Designing a minibinder against a CBM-cenC domain-containing protein

The target is a CBM-cenC domain-containing protein from the PVC group.

Target sequence: MRIRLHWVMGVLMACMLPAAQAELLNASFEESSDEEDWFSDQAKHWGRWGNWINRETGWTPTHSGDCLIGYHHWRIEEKTTSGIYQDVEGTPAGSECTFSVYVYKDPGTNCEYVELRLEPKGGGNAIASQFYKMSDLPKGKWKLISVTGRNEAEGLRVLIIVKPHQEGKREGAIKFDDASLECSQ

Starting binder sequence: DLFDEALAVVDRSKLTAKLKKKAVKKAEAARNNDDEEEAEFFYQYIINMVQNYDRKVERKAKQ

Predicted starting complex, target first:
Amino acid sequence: MRIRLHWVMGVLMACMLPAAQAELLNASFEESSDEEDWFSDQAKHWGRWGNWINRETGWTPTHSGDCLIGYHHWRIEEKTTSGIYQDVEGTPAGSECTFSVYVYKDPGTNCEYVELRLEPKGGGNAIASQFYKMSDLPKGKWKLISVTGRNEAEGLRVLIIVKPHQEGKREGAIKFDDASLECSQ
Amino acid sequence: DLFDEALAVVDRSKLTAKLKKKAVKKAEAARNNDDEEEAEFFYQYIINMVQNYDRKVERKAKQ
Repeated sequence: MRIRLHWVMGVLMACMLPAAQAELLNASFEESSDEEDWFSDQAKHWGRWGNWINRETGWTPTHSGDCLIGYHHWRIEEKTTSGIYQDVEGTPAGSECTFSVYVYKDPGTNCEYVELRLEPKGGGNAIASQFYKMSDLPKGKWKLISVTGRNEAEGLRVLIIVKPHQEGKREGAIKFDDASLECSQ
Repeated sequence: DLFDEALAVVDRSKLTAKLKKKAVKKAEAARNNDDEEEAEFFYQYIINMVQNYDRKVERKAKQ
């Protein structure tokens, strides 16, 4: 009589995924896009479109550091949106991500809205959007705003978008500082 | 005169020679703007950025 086969229980692989946080680069907007042009109005690692959504200092006390992103709405002549964005590597496929930033509204600012948006890495249809009207934002204070969404692919685009006042005089300014991204599976 | 102030701040700053040249060019471009309020906004922007640069240099030197 021969005993031939023992079922060896498969090795239990305790896969402890590292708590790797998706890392926004230059999240506090301190770095210039051009080291040889300190006056560059574009923050390093952030794409941009539109007008007067700029890396700046001195107008408003920052949430942290020395620089922030300022949108000087009173100077805007076009009806189209302006925004900044970053493609973030390392967000796990299928993870739920929350993109956050502090926003500061100058008194009397009459923008149509601020939008936080998540898109697929490289762009595409919005995965998630969160809109804030001026009435949602405290005047003269930093407020944390956020958007949450789940992306099926690795990587993610985060966006901060401002829609100017459509008809009539544009007033005020709106500022952003200290962005963050948190992802979990 | 805010233009003259911007040039003076740039001149006595800790900016590199290349950055000083860029700052002067930005101030001169702003002066050519027919909109005086917009020009003055840009002079103040330059002053703010130069003073921030100097503060960063001073902090680094103290470490």

All structures and binding outcomes here are computed predictions, not measurements.

The first candidate carries E38Y and I46W in the binder's helix 3, and predicted binding is far weaker. E38 forms a salt bridge with target R75, while I46 only grazes target F39. With both aromatic replacements, the binder cannot be placed reliably, so the cause is unclear.

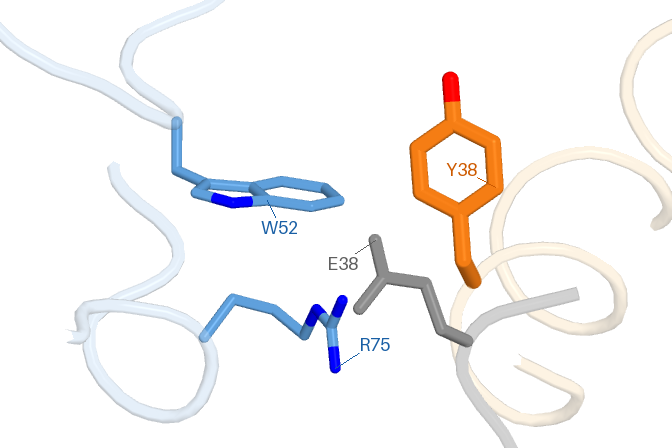
E38Y is shown near target W52 and R75, with the old side chain gray, the new one orange and target residues blue. These views use one predicted model apiece and draw its polar contacts as dashes; some don't hold up in repeat predictions, and the text doesn't count them.

Pairing R31N in helix 2 with V50T in helix 3 gives a large predicted gain. Position 31 has no stable target contact before or after. The more polar T50 eases away from target F39, while binder Y45 gains contact with that ring and a hydrogen bond to the target S40 backbone. Better seating of Y45 may explain the gain, though neither substitution is isolated. This candidate becomes the parent.

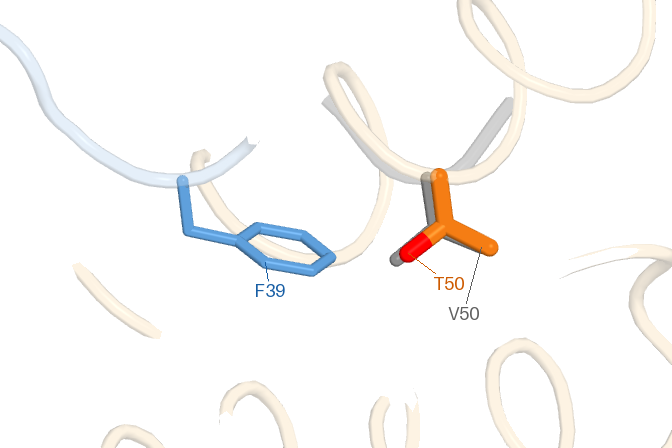
V50T is shown beside target F39.

Q44M, in helix 3, leaves computed binding about level. Glutamine rests against target W59, whereas methionine only brushes it, so the more hydrophobic side chain apparently adds little. The parent is kept.

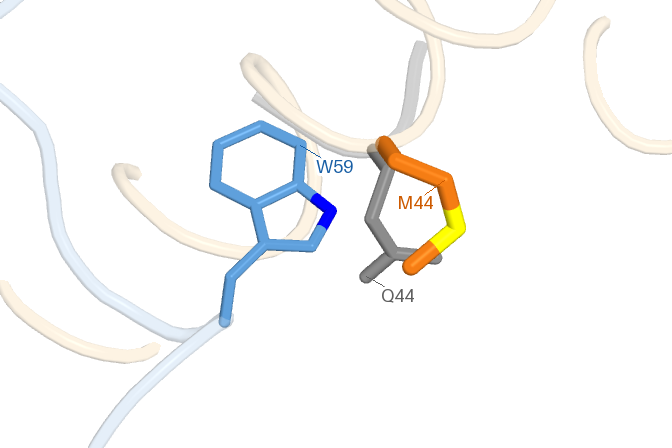
Q44M is shown beside target W59.

Combining L15S in a loop, A23W in helix 2 and F41K in helix 3 is computed to be strongly unfavorable. In the parent, L15 and A23 touch target F39, and F41 nestles against target W52, W59 and H72. The candidate has no dependable docked arrangement and is dropped. Lost hydrophobic surface, crowding and a charge among rings could all contribute.

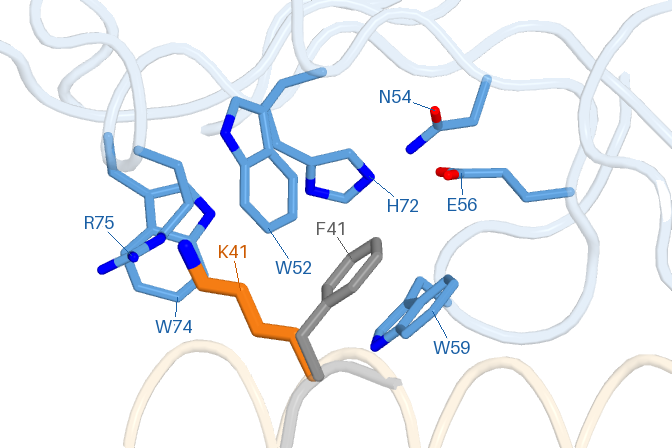
F41K is overlaid on the parent's pose, with target W52, N54, E56, W59, H72, W74 and R75.

With A23L and Y45F, computed binding goes down sharply. L23 still meets target F39, but removing the hydroxyl at position 45 in helix 3 eliminates hydrogen bonds to the backbone of target F39, S40 and R55. Binder E37, E38 and M49 also lose interactions. The hydroxyl plausibly anchors the helix, although the bulkier L23 may share the blame. Neither substitution is kept.

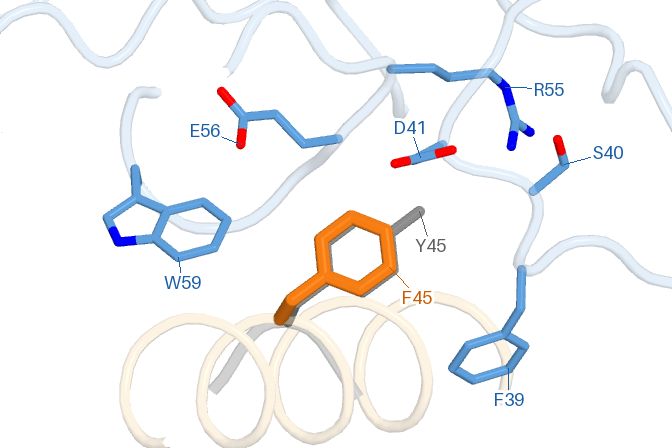
Y45F is shown with target F39, S40, D41, R55, E56 and W59.

K22Q in helix 2 and Y53L in helix 3 together make predicted binding weaker. Q22 adds hydrogen bonds to the backbone of target E36 and W38, and L53 reaches target F39 as well as W38. However, binder M49 loses its hold on target W38, and binder E37 leaves target W74. The new contacts seem not to repay those losses, and the parent stays.

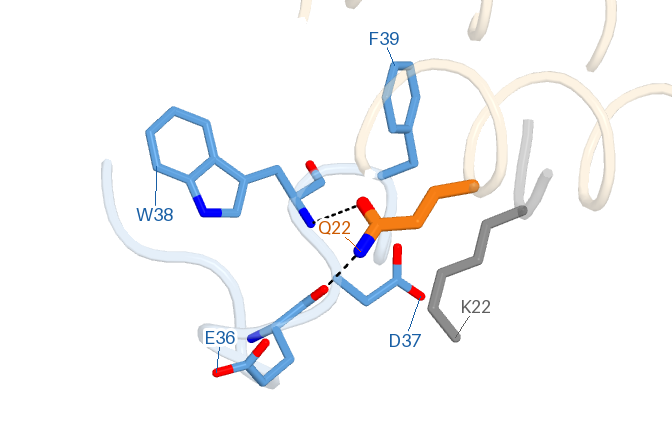
K22Q is shown with target E36, D37, W38 and F39.

E37N with M49A, both in helix 3, brings a large predicted loss. N37 gives up contact with target W74 and a salt bridge to target R75. A49 retains the backbone hydrogen bond to target W38 and still touches F39, but lacks methionine's reach across W38, E56 and T57. Binder Y45 also loses its bond to the target R55 backbone. Both charge and side-chain length may matter, and the pair is discarded.

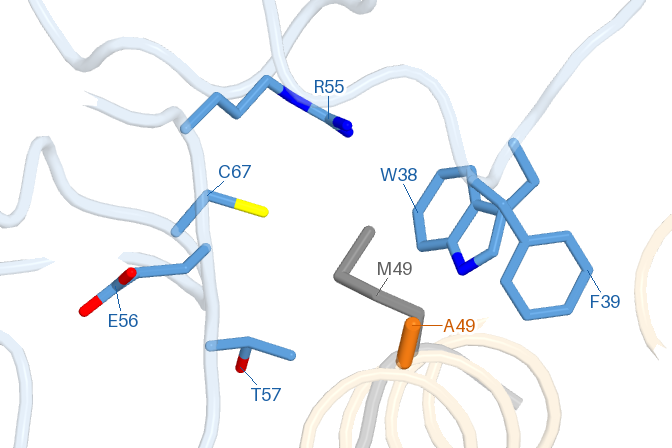
M49A is shown with target W38, F39, R55, E56, T57 and C67.

D35E in a loop and F42M in helix 3 are computed to be roughly neutral. The salt bridge from D35 to target R75 disappears, as does the contact between F42 and target W52, suggesting that neither is essential. The parent is unchanged.

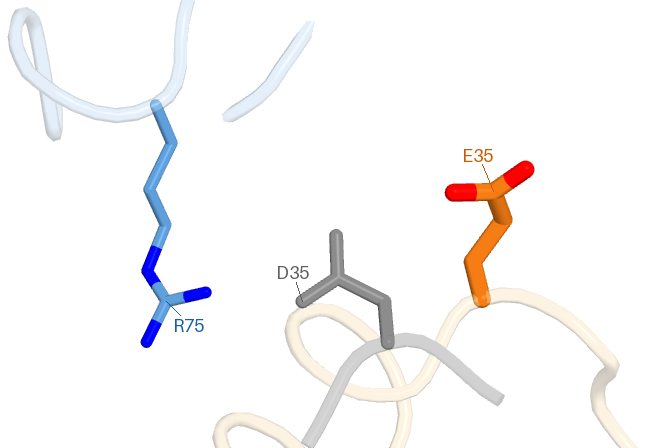
D35E is shown near target R75.

Computed binding goes down with D35Q and F41V, which are not retained. Q35 also lacks the bridge to target R75. The smaller V41 touches target W52 and W74 but misses W59 and H72, and binder F42 parts from W52. Since the previous candidate tolerates similar losses at 35 and 42, the missing ring at 41 is the likelier cause.

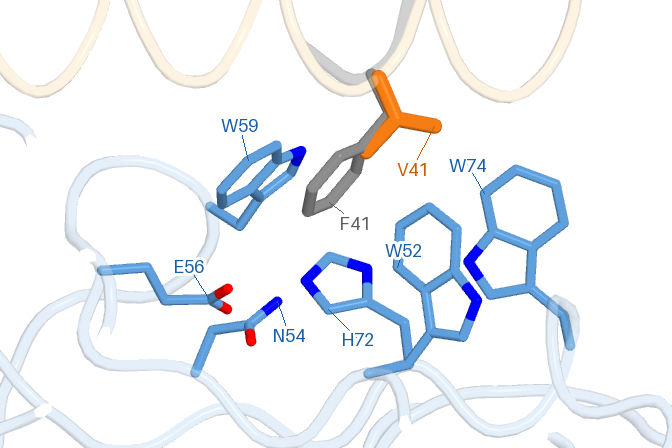
F41V is shown with target W52, N54, E56, W59, H72 and W74.

With K22I and V24I in helix 2 and E38L in helix 3, predicted binding is stronger. I22 lies against target D37 as lysine does, and position 24 remains without a lasting target contact. L38 forfeits the salt bridge to target R75 but stays on target W52, whose ring may prefer a nonpolar neighbor. Binder K18 also settles against target E36. The individual contributions cannot be separated, and all three substitutions enter the parent.

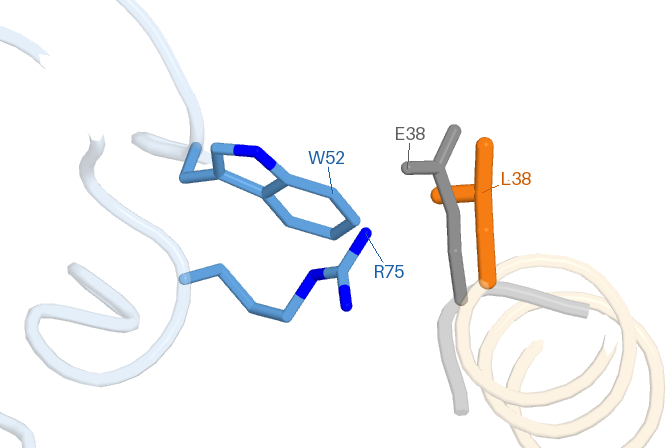
E38L is shown with target W52 and R75.

K18L in helix 2 plus F41L produces a large predicted loss. The parent's K18 pairs with target E36, and F41 meets the rings of target W52, W59 and H72. Leucine supplies neither charge nor an aromatic face, which may be why no trustworthy complex emerges. The parent stands.

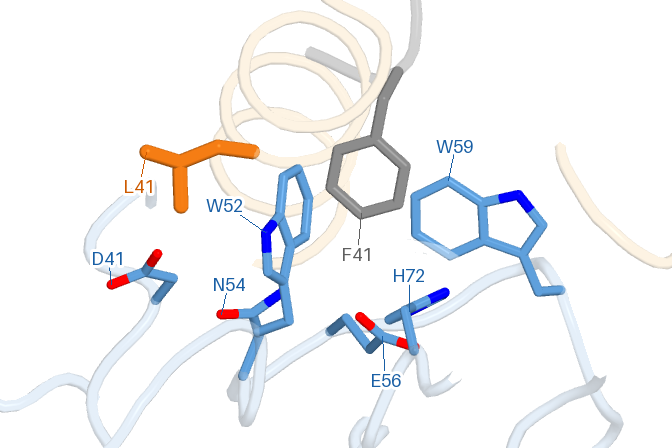
F41L is overlaid on the parent's pose, with target D41, W52, N54, E56, W59 and H72.

Predicted binding is much weaker with L15T and F41H, and both are set aside. Threonine shortens the side chain facing target F39, while histidine offers target W52, W59 and H72 a smaller, more polar ring. The binder's placement becomes uncertain, so reduced hydrophobic contact is only a possible explanation.

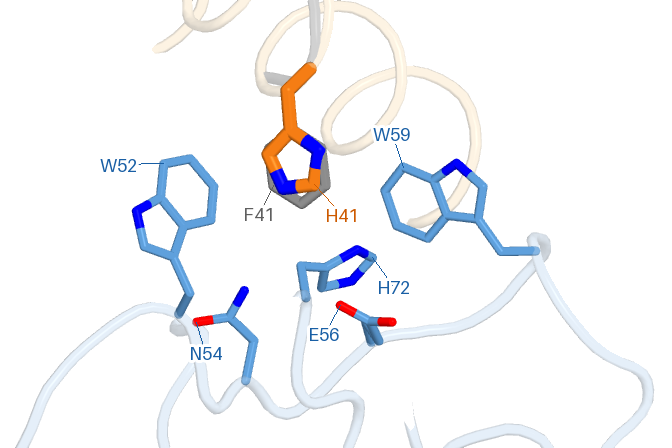
F41H is overlaid on the parent's pose, with target W52, N54, E56, W59 and H72.

L15F alone is computed to be highly unfavorable. F15 reaches target W38 in addition to F39, and binder I46 gains contact with F39. Yet binder K18, L19 and I22 lose their close fit against target E36, W38 and D37, respectively. The larger ring seems to wedge helix 2 away, and leucine stays.

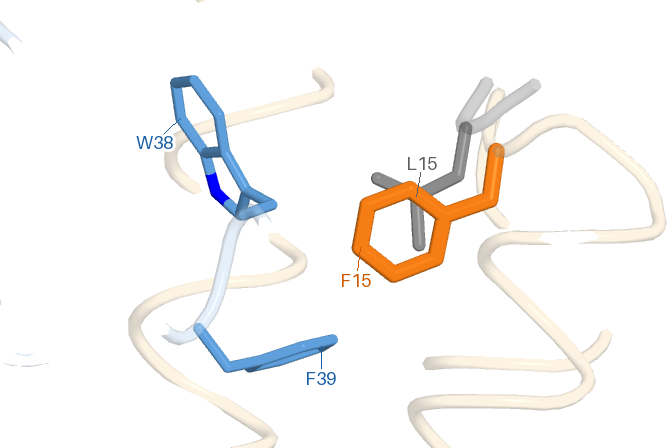
L15F is shown with target W38 and F39.

L19Q and K26T, both in helix 2, send computed binding steeply down. L19 sits against target W38, whereas the polar Q19 only skims that loop. T26 loses both the salt bridge to target D37 and the contact with F39, and binder K56 loses its bridge to target D66. Either substitution could loosen the helix's grip, and neither is carried forward.

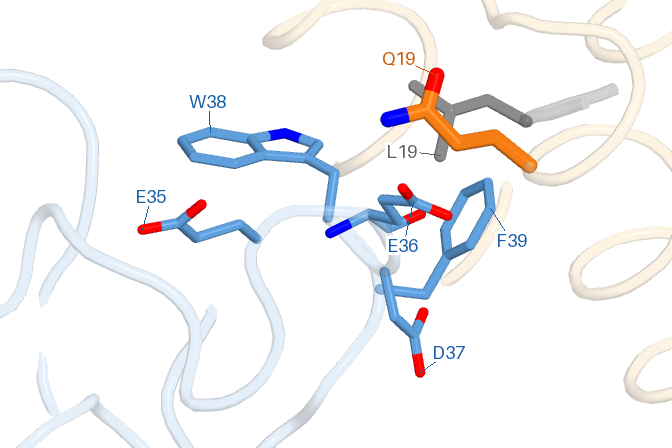
L19Q is shown with target E35, E36, D37, W38 and F39.

N52A, in helix 3, makes predicted binding far stronger. Asparagine presses against target W38, T57 and D66, while alanine hardly reaches them, and the bridge from binder K56 to target D66 is lost. These contacts do not explain the gain. Alanine might relieve crowding, avoid burying a polar amide or stabilize the helix. The candidate becomes the parent.

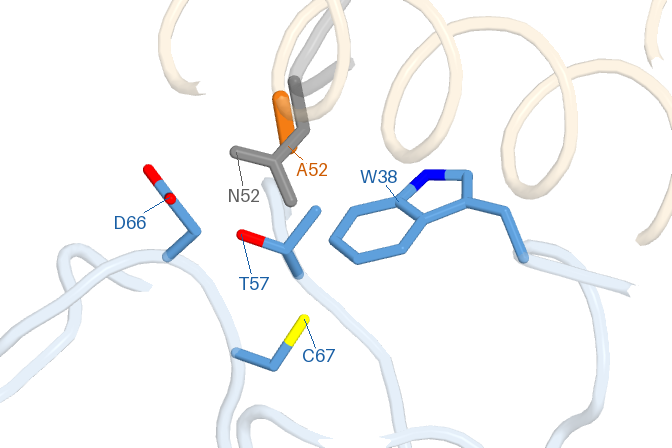
N52A is shown with target W38, T57, D66 and C67.

L15E gives a large predicted loss and is not adopted. Leucine's contact with target F39 gives way to a complex too uncertain to interpret. A carboxylate probably suits neither that ring nor the nearby acidic target residues E36 and D37.

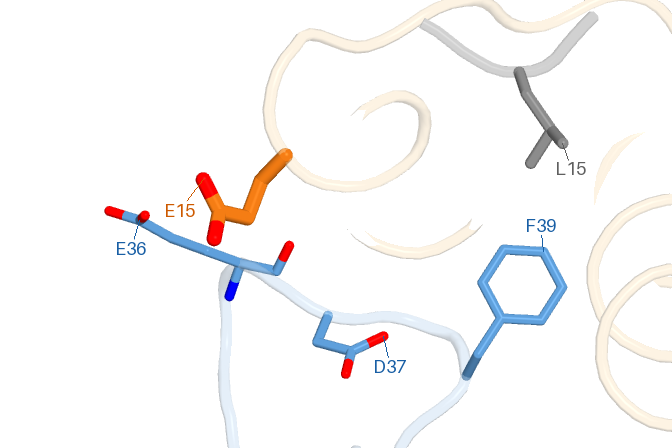
L15E is overlaid on the parent's pose, with target E36, D37 and F39.

The best design overall carries K22I, V24I, R31N, E38L, V50T and N52A. Its predicted binding is far stronger than that of the starting binder, and its interface is modelled with confidence.

Final binder sequence: DLFDEALAVVDRSKLTAKLKKIAIKKAEAANNNDDEELAEFFYQYIINMTQAYDRKVERKAKQ

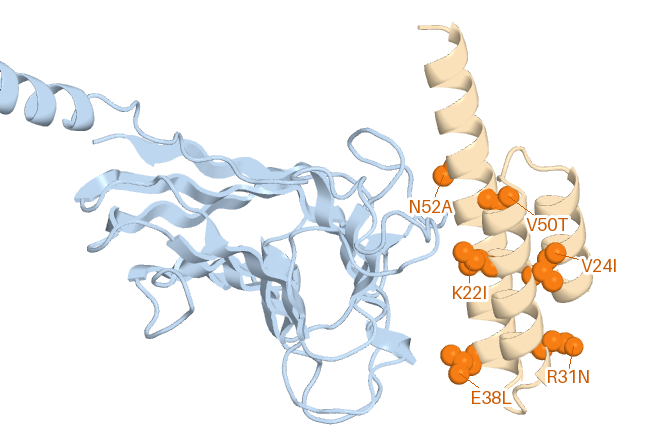
The final complex is shown with the target pale blue, the binder pale orange and side chains that differ from the start as orange spheres.

The predictions favor a binder that surrounds target W38 and F39 with well-fitted nonpolar side chains: L15, L19, A23 and the long M49. They also favor phenylalanine at binder position 41, against target W52, W59 and H72, and tyrosine at 45, whose hydroxyl can bond to the target backbone. Binder K18 and K26 complement target E36 and D37. Apart from L15, these preferences are inferred from combined substitutions.

Around that core, the predictions favor a small alanine at binder position 52 and, in combination with other substitutions, isoleucine at 22, leucine at 38 and threonine at 50. They argue against a bulky ring or an acid at 15, replacing F41, shortening M49 or removing the Y45 hydroxyl. Extra contacts alone are a poor guide, since L15F adds some with a predicted loss, while N52A sheds some with a predicted gain.